What a binder needs against the PepSY domain-containing protein from Rhodospirillales

The target is a PepSY domain-containing protein from Rhodospirillales.
Target sequence: MTGRILRCATLALCGALMALPAAGPARADDDDCRGGGISRAQAIQIARSLGMVRVQEVECDDDEWEVEGRDPAGREMEVEIDRRTGRVIEVERD
Starting binder sequence: QEYPFASPKGRKFAKELKEALEKIEASNIKDRELFFIVLSNVFEYLFKKYGLSEEEQQYFYSYFYRKAKESGNYNYAYALEKLLQ

This is the structural model for those sequences.
């Protein structure tokens, strides 16, 4: 609809052309958590706000986002986040 | 007993809170609801870490709410108003 028929996809370059937010090549598909609530990108931002500097894996059950990665010292950490509210349920660090 | 400088524990809490808030601001979160979520997570974590009572928590929420309104920090005022409920 955007192009207004004018020019296909020129402007905006449909930003989404190729510039997917590099969540890994994995999936141009849907979020792993269905149904509303916080998005995968928001879950990553929450984990970063608690000290994660490198995100390595993001998984979701129906109930929780589980964001796994590394802290500034290179130690493994995992943040479990309520998918509906964004509340952090637990932060584990090695 | 005056916040935030009433006790050594209270001073450590205030310092960690300030450092956390600076990091939140540096992350440049533009989504207001995400900002609320992030801020509430930080407060809850620090309140639990330092064992603040509910009365102390309400004091801090009210104090920061008033400061946010006085300085025009709308995102903070919005978030703190929700936390005061």
């Amino acid at each position: 609809m955007t192009g207004r028929i004018l020019r296909c996809a020129t402007l905006a370059l449909c930003g989404a052309l190729m510039a997917l937010p590099a969540a890994g090549p994995a999936r141009a598909d849907d979020d792993d958590c269905r149904g509303g609530g916080i998005s995968r990108a928001q879950a990553i931002q929450i984990a970063r706000s608690l000290g994660m500097v490198r995100v390595q894996e993001v998984e979701c059950d129906d109930d929780e986002w589980e964001v796994e990665g590394r802290d500034p010292a290179g130690r493994e950490m995992e943040v479990e986040i309520d998918r509906r509210t964004g509340r952090v349920i637990e932060v584990e660090r090695d | 007993q005056e916040y935030p400088f009433a006790s050594p524990k209270g001073r450590k809490f205030a310092k960690e809170l300030k450092e956390a808030l600076e990091k939140i601001e540096a992350s440049n979160i533009k989504d207001r609801e995400l900002f609320f979520i992030v801020l509430s997570n930080v407060f809850e974590y620090l309140f639990k870490k330092y064992g603040l009572s509910e009365e102390e928590q309400q004091y801090f929420y009210s104090y920061f709410y008033r400061k946010a309104k006085e300085s025009g920090n709308y995102n903070y005022a919005y978030a703190l108003e929700k936390l005061l409920q």
Every structure and every effect on binding described here comes from computation, not from a laboratory measurement.

What happens if Leu34 of the binder becomes its close relative isoleucine? The first mutant carries the substitution L34I, in helix 2 of the starting design, which is the first incumbent. Leu34 packs against the target's Gln42, Gln45 and Ile46, all on a target helix.
Prediction: the mutant ranks far worse than the incumbent, which stays in place. The model no longer settles on a trustworthy placement for the complex, so there are no new contacts to read. Isoleucine is as greasy as leucine and the same size, so the likely problem is its different shape, branched close to the backbone.

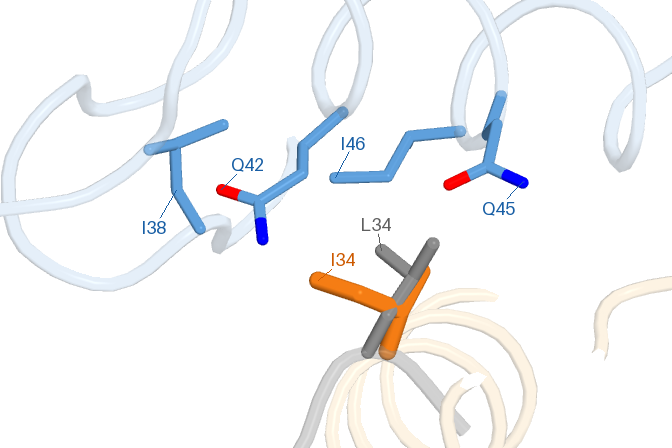
Close-up of L34I, with the old side chain in gray, the new one in orange and the target's Ile38, Gln42, Gln45 and Ile46 in blue. Each close-up shows one of several predicted models, with close polar atoms joined by dashes; the text goes by what most predictions agree on, which may be fewer bonds.

Can a charged side chain stand in for a neutral one at position 41? The substitution is N41E, also in helix 2. In the incumbent, the side chain of Asn41 hydrogen-bonds to the backbone of the target's Gly86 and Val88, and it packs on Arg87 and Val88.
Prediction: the substitution is harmful, and predicted affinity is far lower. The starting design remains the incumbent. Again the model offers no reliable pose, so the fate of those hydrogen bonds can't be read directly. Glutamate is longer than asparagine and swaps a neutral amide for a negative charge, and either change could upset a close fit.

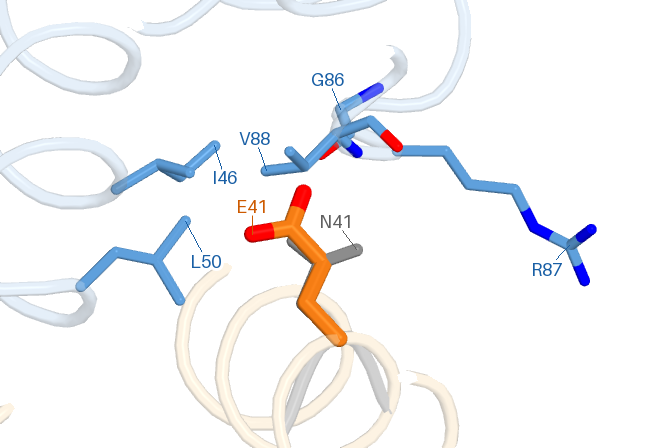
Close-up of N41E, with the variant laid onto the earlier design's pose and the target's Ile46, Leu50, Gly86, Arg87 and Val88 drawn.

Is a salt bridge worth more than a large aromatic surface? The substitution E44W, in helix 2, puts that to the test. Glu44 of the binder forms a salt bridge with the target's Arg87.
Prediction: the mutant ranks better and becomes the new incumbent. Trp44 packs on the target's Val88 instead, the pose shifts, and Leu34 gives up its packing on Ile46. A plausible reading is that a broad, greasy ring system gains more against valine than the lost charge pair was giving.

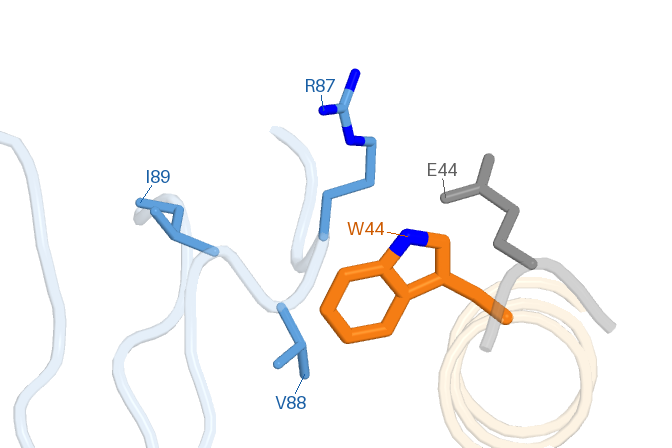
Close-up of E44W, with the target's Arg87, Val88 and Ile89 drawn.

Lysine and arginine are both positively charged, so does it matter which one sits at position 23? The substitution is K23R, in helix 1. Lys23 has only a slight contact with the target's Gly51, in a loop.
Prediction: it does matter, and the substitution is helpful. Predicted affinity is higher, and the mutant carrying both Trp44 and Arg23 takes over as the incumbent. The side chain of Arg23 hydrogen-bonds to the backbone of the target's Ser49 and packs on Gly51, in a somewhat shifted pose. Arginine's larger head group can form more hydrogen bonds than lysine's, which probably helps it here.

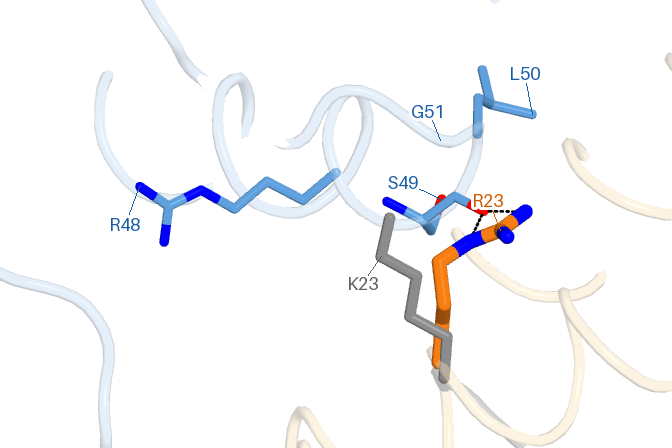
Close-up of K23R, with the old binder laid onto the new pose and the target's Arg48, Ser49, Leu50 and Gly51 drawn.

How particular is the interface about the shape of a greasy side chain at position 37? The substitution is I37L, in helix 2. Ile37 packs on the target's Ile46 and Gly86.
Prediction: the mutant ranks worse, and the incumbent keeps its isoleucine. Yet Leu37 packs on the same two target residues, though the pose shifts, so the list of contacts does not explain the loss. The two side chains match in size and greasiness, which leaves their difference in branching as a tentative suspect.

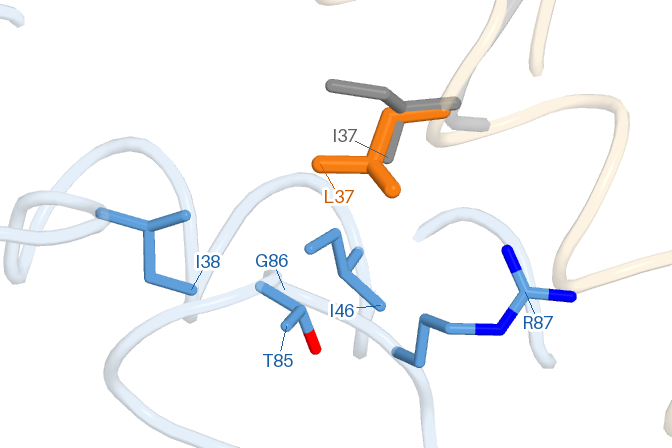
Close-up of I37L, with the old binder laid onto the new pose and the target's Ile38, Ile46, Thr85, Gly86 and Arg87 drawn.

What does an aromatic ring do at position 34? The substitution is L34F. In the current incumbent Leu34 packs only on the target's Gln42, having lost its hold on Ile46 when Trp44 came in.
Prediction: predicted affinity is higher, and Phe34 joins Trp44 and Arg23 in the new incumbent. The ring packs on the target's Ile38, Gln42, Gln45 and Ile46. There is a price, since Ile37 and Val38 of the binder both lose their packing on Ile46 as the pose shifts. The larger, flat side chain likely covers more of this patch than leucine could.

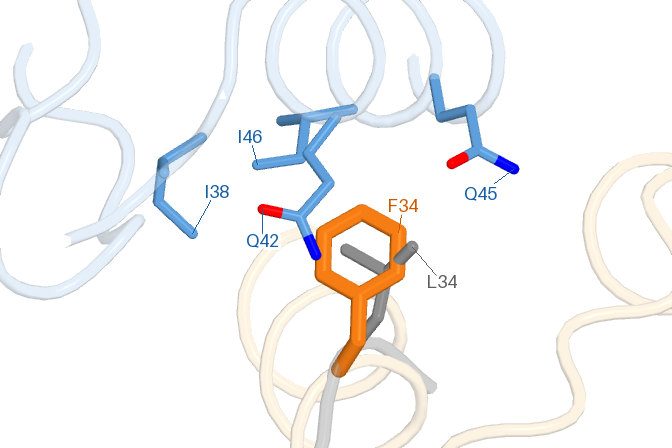
Close-up of L34F, with the target's Ile38, Gln42, Gln45 and Ile46 drawn.

Does position 37 answer differently now that its neighbor has changed? The same substitution, I37L, is tried on the new incumbent, where Ile37 packs on the target's Gly86 alone.
Prediction: the answer is the same, and the mutant ranks worse. Isoleucine stays. This time Leu37 touches more of the target, packing on Thr85, Gly86 and Arg87, so extra contacts do not guarantee a better prediction. Branching remains the likeliest difference, but the contacts themselves do not settle it.

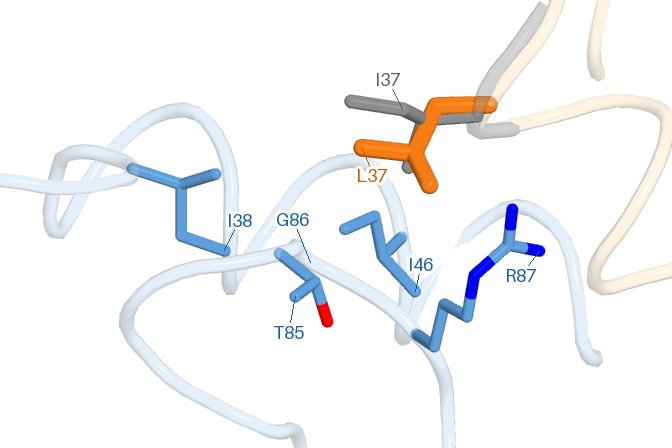
Close-up of I37L on the later incumbent, with the target's Ile38, Ile46, Thr85, Gly86 and Arg87 drawn.

What is a charge worth when it has no partner on the target? The substitution E19A removes the acidic side chain of Glu19, in helix 1, which makes no lasting contact with the target.
Prediction: the substitution is harmless, with predicted affinity about the same, and the incumbent is kept. Ala19 makes no lasting contact either, although the pose shifts. With nothing nearby to pair with, the charge probably has little to offer binding.

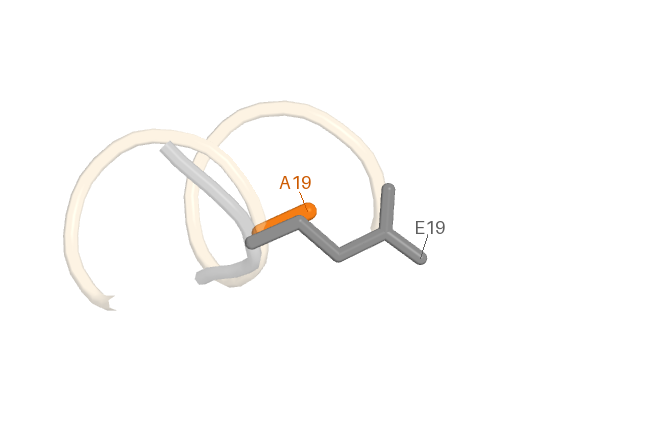
Close-up of E19A, where no target residue is close enough to be drawn.

How much does a modest greasy contact contribute? The substitution V42A trims Val42, in helix 2, which packs on the target's Ser49.
Prediction: the mutant ranks about level with the incumbent, which is not replaced. Ala42 only brushes the target's Leu50, and in the shifted pose Arg23 loses its hydrogen bond to the backbone of Arg48. That this costs almost nothing suggests the small valine contact carries little weight.

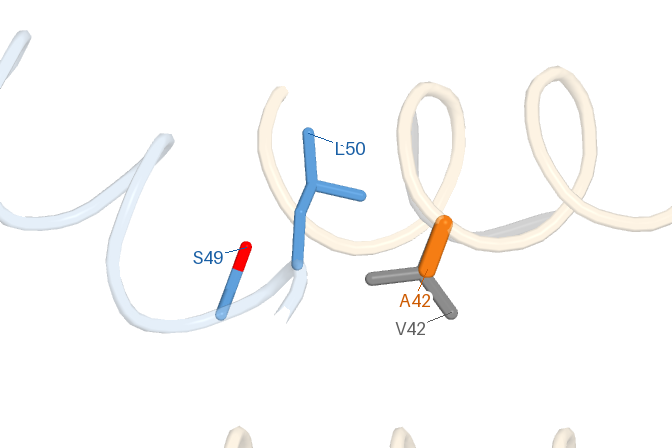
Close-up of V42A, with the target's Ser49 and Leu50 drawn.

Would swapping an aromatic residue for an acidic one matter in helix 4? The substitution is Y74E, and Tyr74 has no lasting contact with the target.
Prediction: there is no real change in predicted affinity, and the incumbent stays. Glu74 does not reach the target either. Even a drastic change of chemistry seems to count for little this far from the partner.

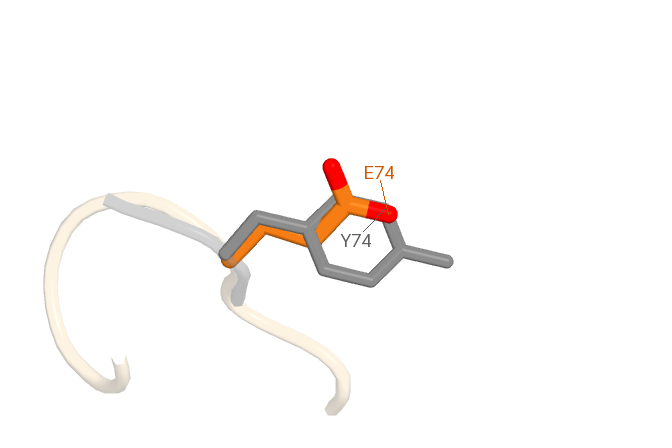
Close-up of Y74E, with the old binder laid onto the new pose and no target residue close enough to be drawn.

Arginine took the place of lysine at position 23, so does the same exchange help at position 18? The substitution is K18R, in helix 1. Lys18 makes no lasting contact with the target.
Prediction: this one is harmless but brings no gain, and the incumbent is unchanged. Arg18 finds no target contact. Arginine's extra hydrogen-bonding capacity presumably pays only where there is something to bond.

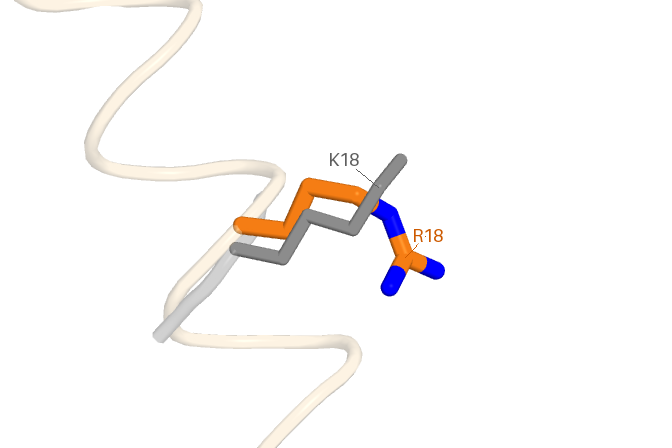
Close-up of K18R, where no target residue is close enough to be drawn.

If an aromatic ring suits positions 34 and 44, does it suit position 41? The substitution is N41F. Asn41 still hydrogen-bonds to the backbone of the target's Gly86 and Val88 and packs on Arg87 and Val88.
Prediction: the mutant ranks far worse, and asparagine is retained. No dependable pose emerges. Phenylalanine is much bulkier than asparagine, and its side chain cannot hydrogen-bond as the amide does, so a loss here is unsurprising.

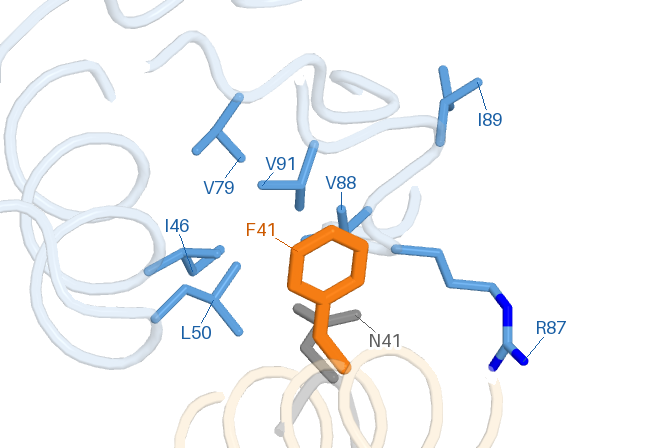
Close-up of N41F, with the variant laid onto the earlier design's pose and the target's Ile46, Leu50, Val79, Arg87, Val88, Ile89 and Val91 drawn.

Position 37 has been offered leucine, so what about the smaller valine? The substitution is I37V, and Ile37 packs on the target's Gly86.
Prediction: predicted affinity is about the same, and the incumbent holds. Val37 also packs on Gly86, in a slightly different pose. Valine shares isoleucine's branching next to the backbone, which fits the idea that shape matters here more than size.

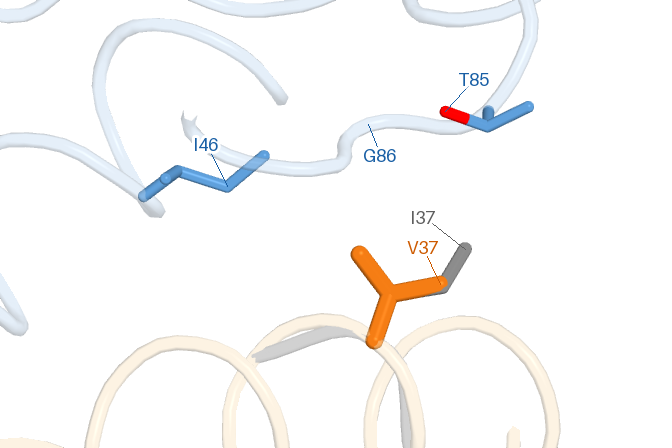
Close-up of I37V, with the old binder laid onto the new pose and the target's Ile46, Thr85 and Gly86 drawn.

What of a residue at the very edge of the contact, such as Ile24 in helix 1? The substitution is I24L, and Ile24 just grazes the target's Ser49.
Prediction: harmless, with the mutant ranking about the same and the incumbent carried on. Leu24 loses even that faint touch as the pose shifts. So slight a contact probably had little to give.

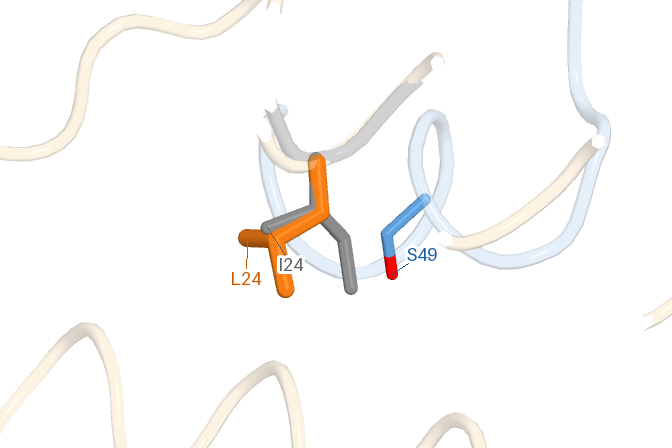
Close-up of I24L, with the target's Ser49 drawn.

Does the same position notice a shorter side chain? The substitution is I24V, again replacing the Ile24 that grazes Ser49.
Prediction: once more there is no meaningful change, and isoleucine remains. Val24 keeps the same light touch on Ser49, though the pose moves. Valine is nearly as greasy and only slightly smaller, so the similarity is easy to accept.

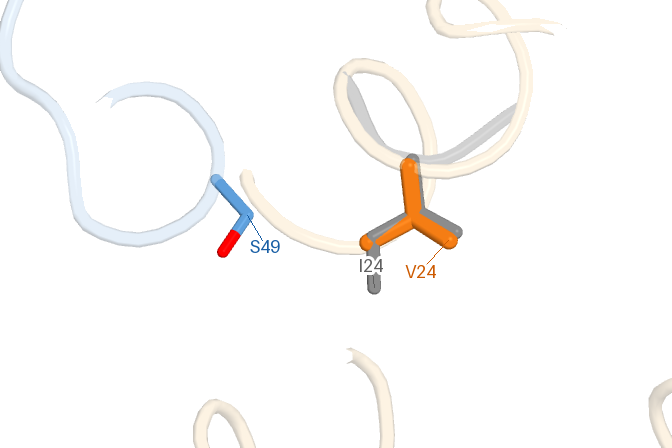
Close-up of I24V, with the target's Ser49 drawn.

Can a residue with little target contact still be important? The substitution is I29P, in a loop of the binder between helices 1 and 2. Ile29 only skims the target's Gln45.
Prediction: the substitution is harmful, the mutant ranks far worse, and the incumbent stands. Pro29 has no lasting contact, and Arg23 loses its hydrogen bonds to the backbone of Arg48 and Ser49, while Ala79 of the binder newly packs on Thr85. Proline stiffens the backbone, so the damage probably comes through the binder's own structure rather than the lost touch.

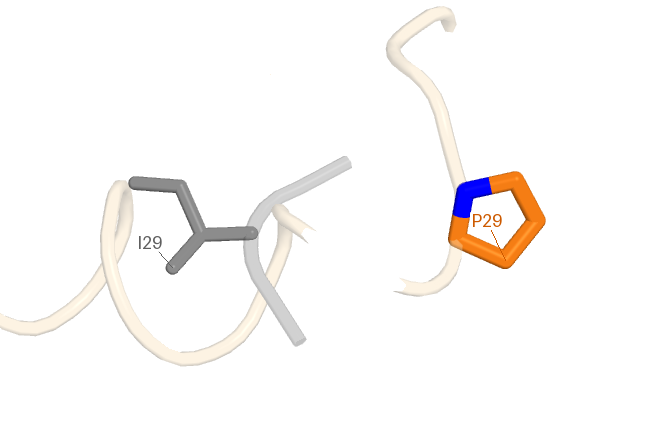
Close-up of I29P, with the old binder laid onto the new pose and no target residue close enough to be drawn.

Is it enough to keep the amide at position 41 and simply lengthen the side chain? The substitution is N41Q, against an Asn41 that hydrogen-bonds to the backbone of Gly86 and Val88 and packs on Arg87 and Val88.
Prediction: it is not enough, as predicted affinity is far lower and the incumbent keeps Asn41. Gln41 still packs on Arg87 and Val88 and still hydrogen-bonds to the backbone of Val88, but the bond to Gly86 is gone, even as Arg23 gains packing on Ser49. The extra length likely spoils the fit.

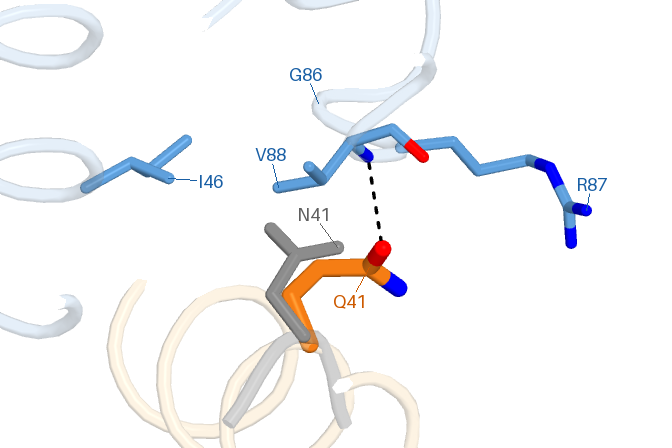
Close-up of N41Q, with the target's Ile46, Gly86, Arg87 and Val88 drawn.

The overall best is therefore the incumbent carrying E44W, K23R and L34F, and it ranks far better than the starting design.
Final binder sequence: QEYPFASPKGRKFAKELKEALERIEASNIKDREFFFIVLSNVFWYLFKKYGLSEEEQQYFYSYFYRKAKESGNYNYAYALEKLLQ

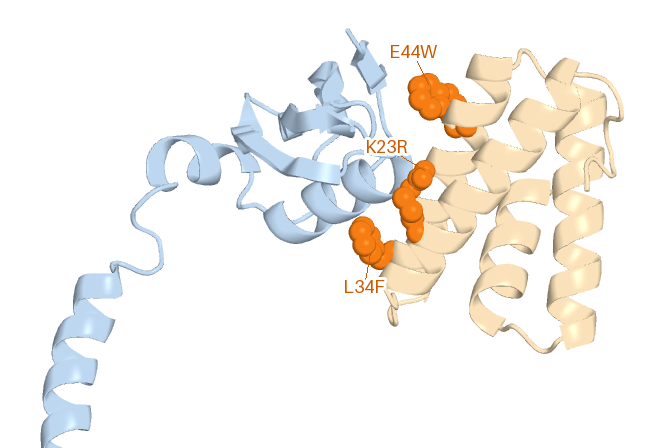
The whole final complex, with the target in pale blue, the binder in pale orange and the side chains that differ from the start shown as orange spheres.

What does this target want from a binder? The predictions favor a helix 2 that presents a few well-chosen side chains, supported by helix 1. Position 41 is the strictest: asparagine, bonded to the backbone of Gly86 and Val88, is favored over glutamate, phenylalanine and glutamine, all of them larger. Position 34 favors a broad aromatic side chain against Ile38, Gln42, Gln45 and Ile46, with leucine second and isoleucine, tried only in the starting design, to be avoided. Position 44 favors tryptophan on Val88 over a glutamate paired with Arg87.

At position 37, isoleucine or valine is expected to serve equally well beside Gly86, while leucine is disfavored. At position 23, arginine is favored for its hydrogen bonds to the backbone around Ser49, though V42A costs it one of them with no predicted penalty. Tyr45 packs on Leu50 and Val91 and hydrogen-bonds to Arg93 in the final model, but no substitution probes it, so its importance is open.

Positions 18, 19, 24, 42 and 74 tolerate the changes tried, which makes them poor places to look for large gains with similar swaps. Proline in the loop at position 29 is best avoided. Above all, the predictions reward fit over the sheer number of contacts.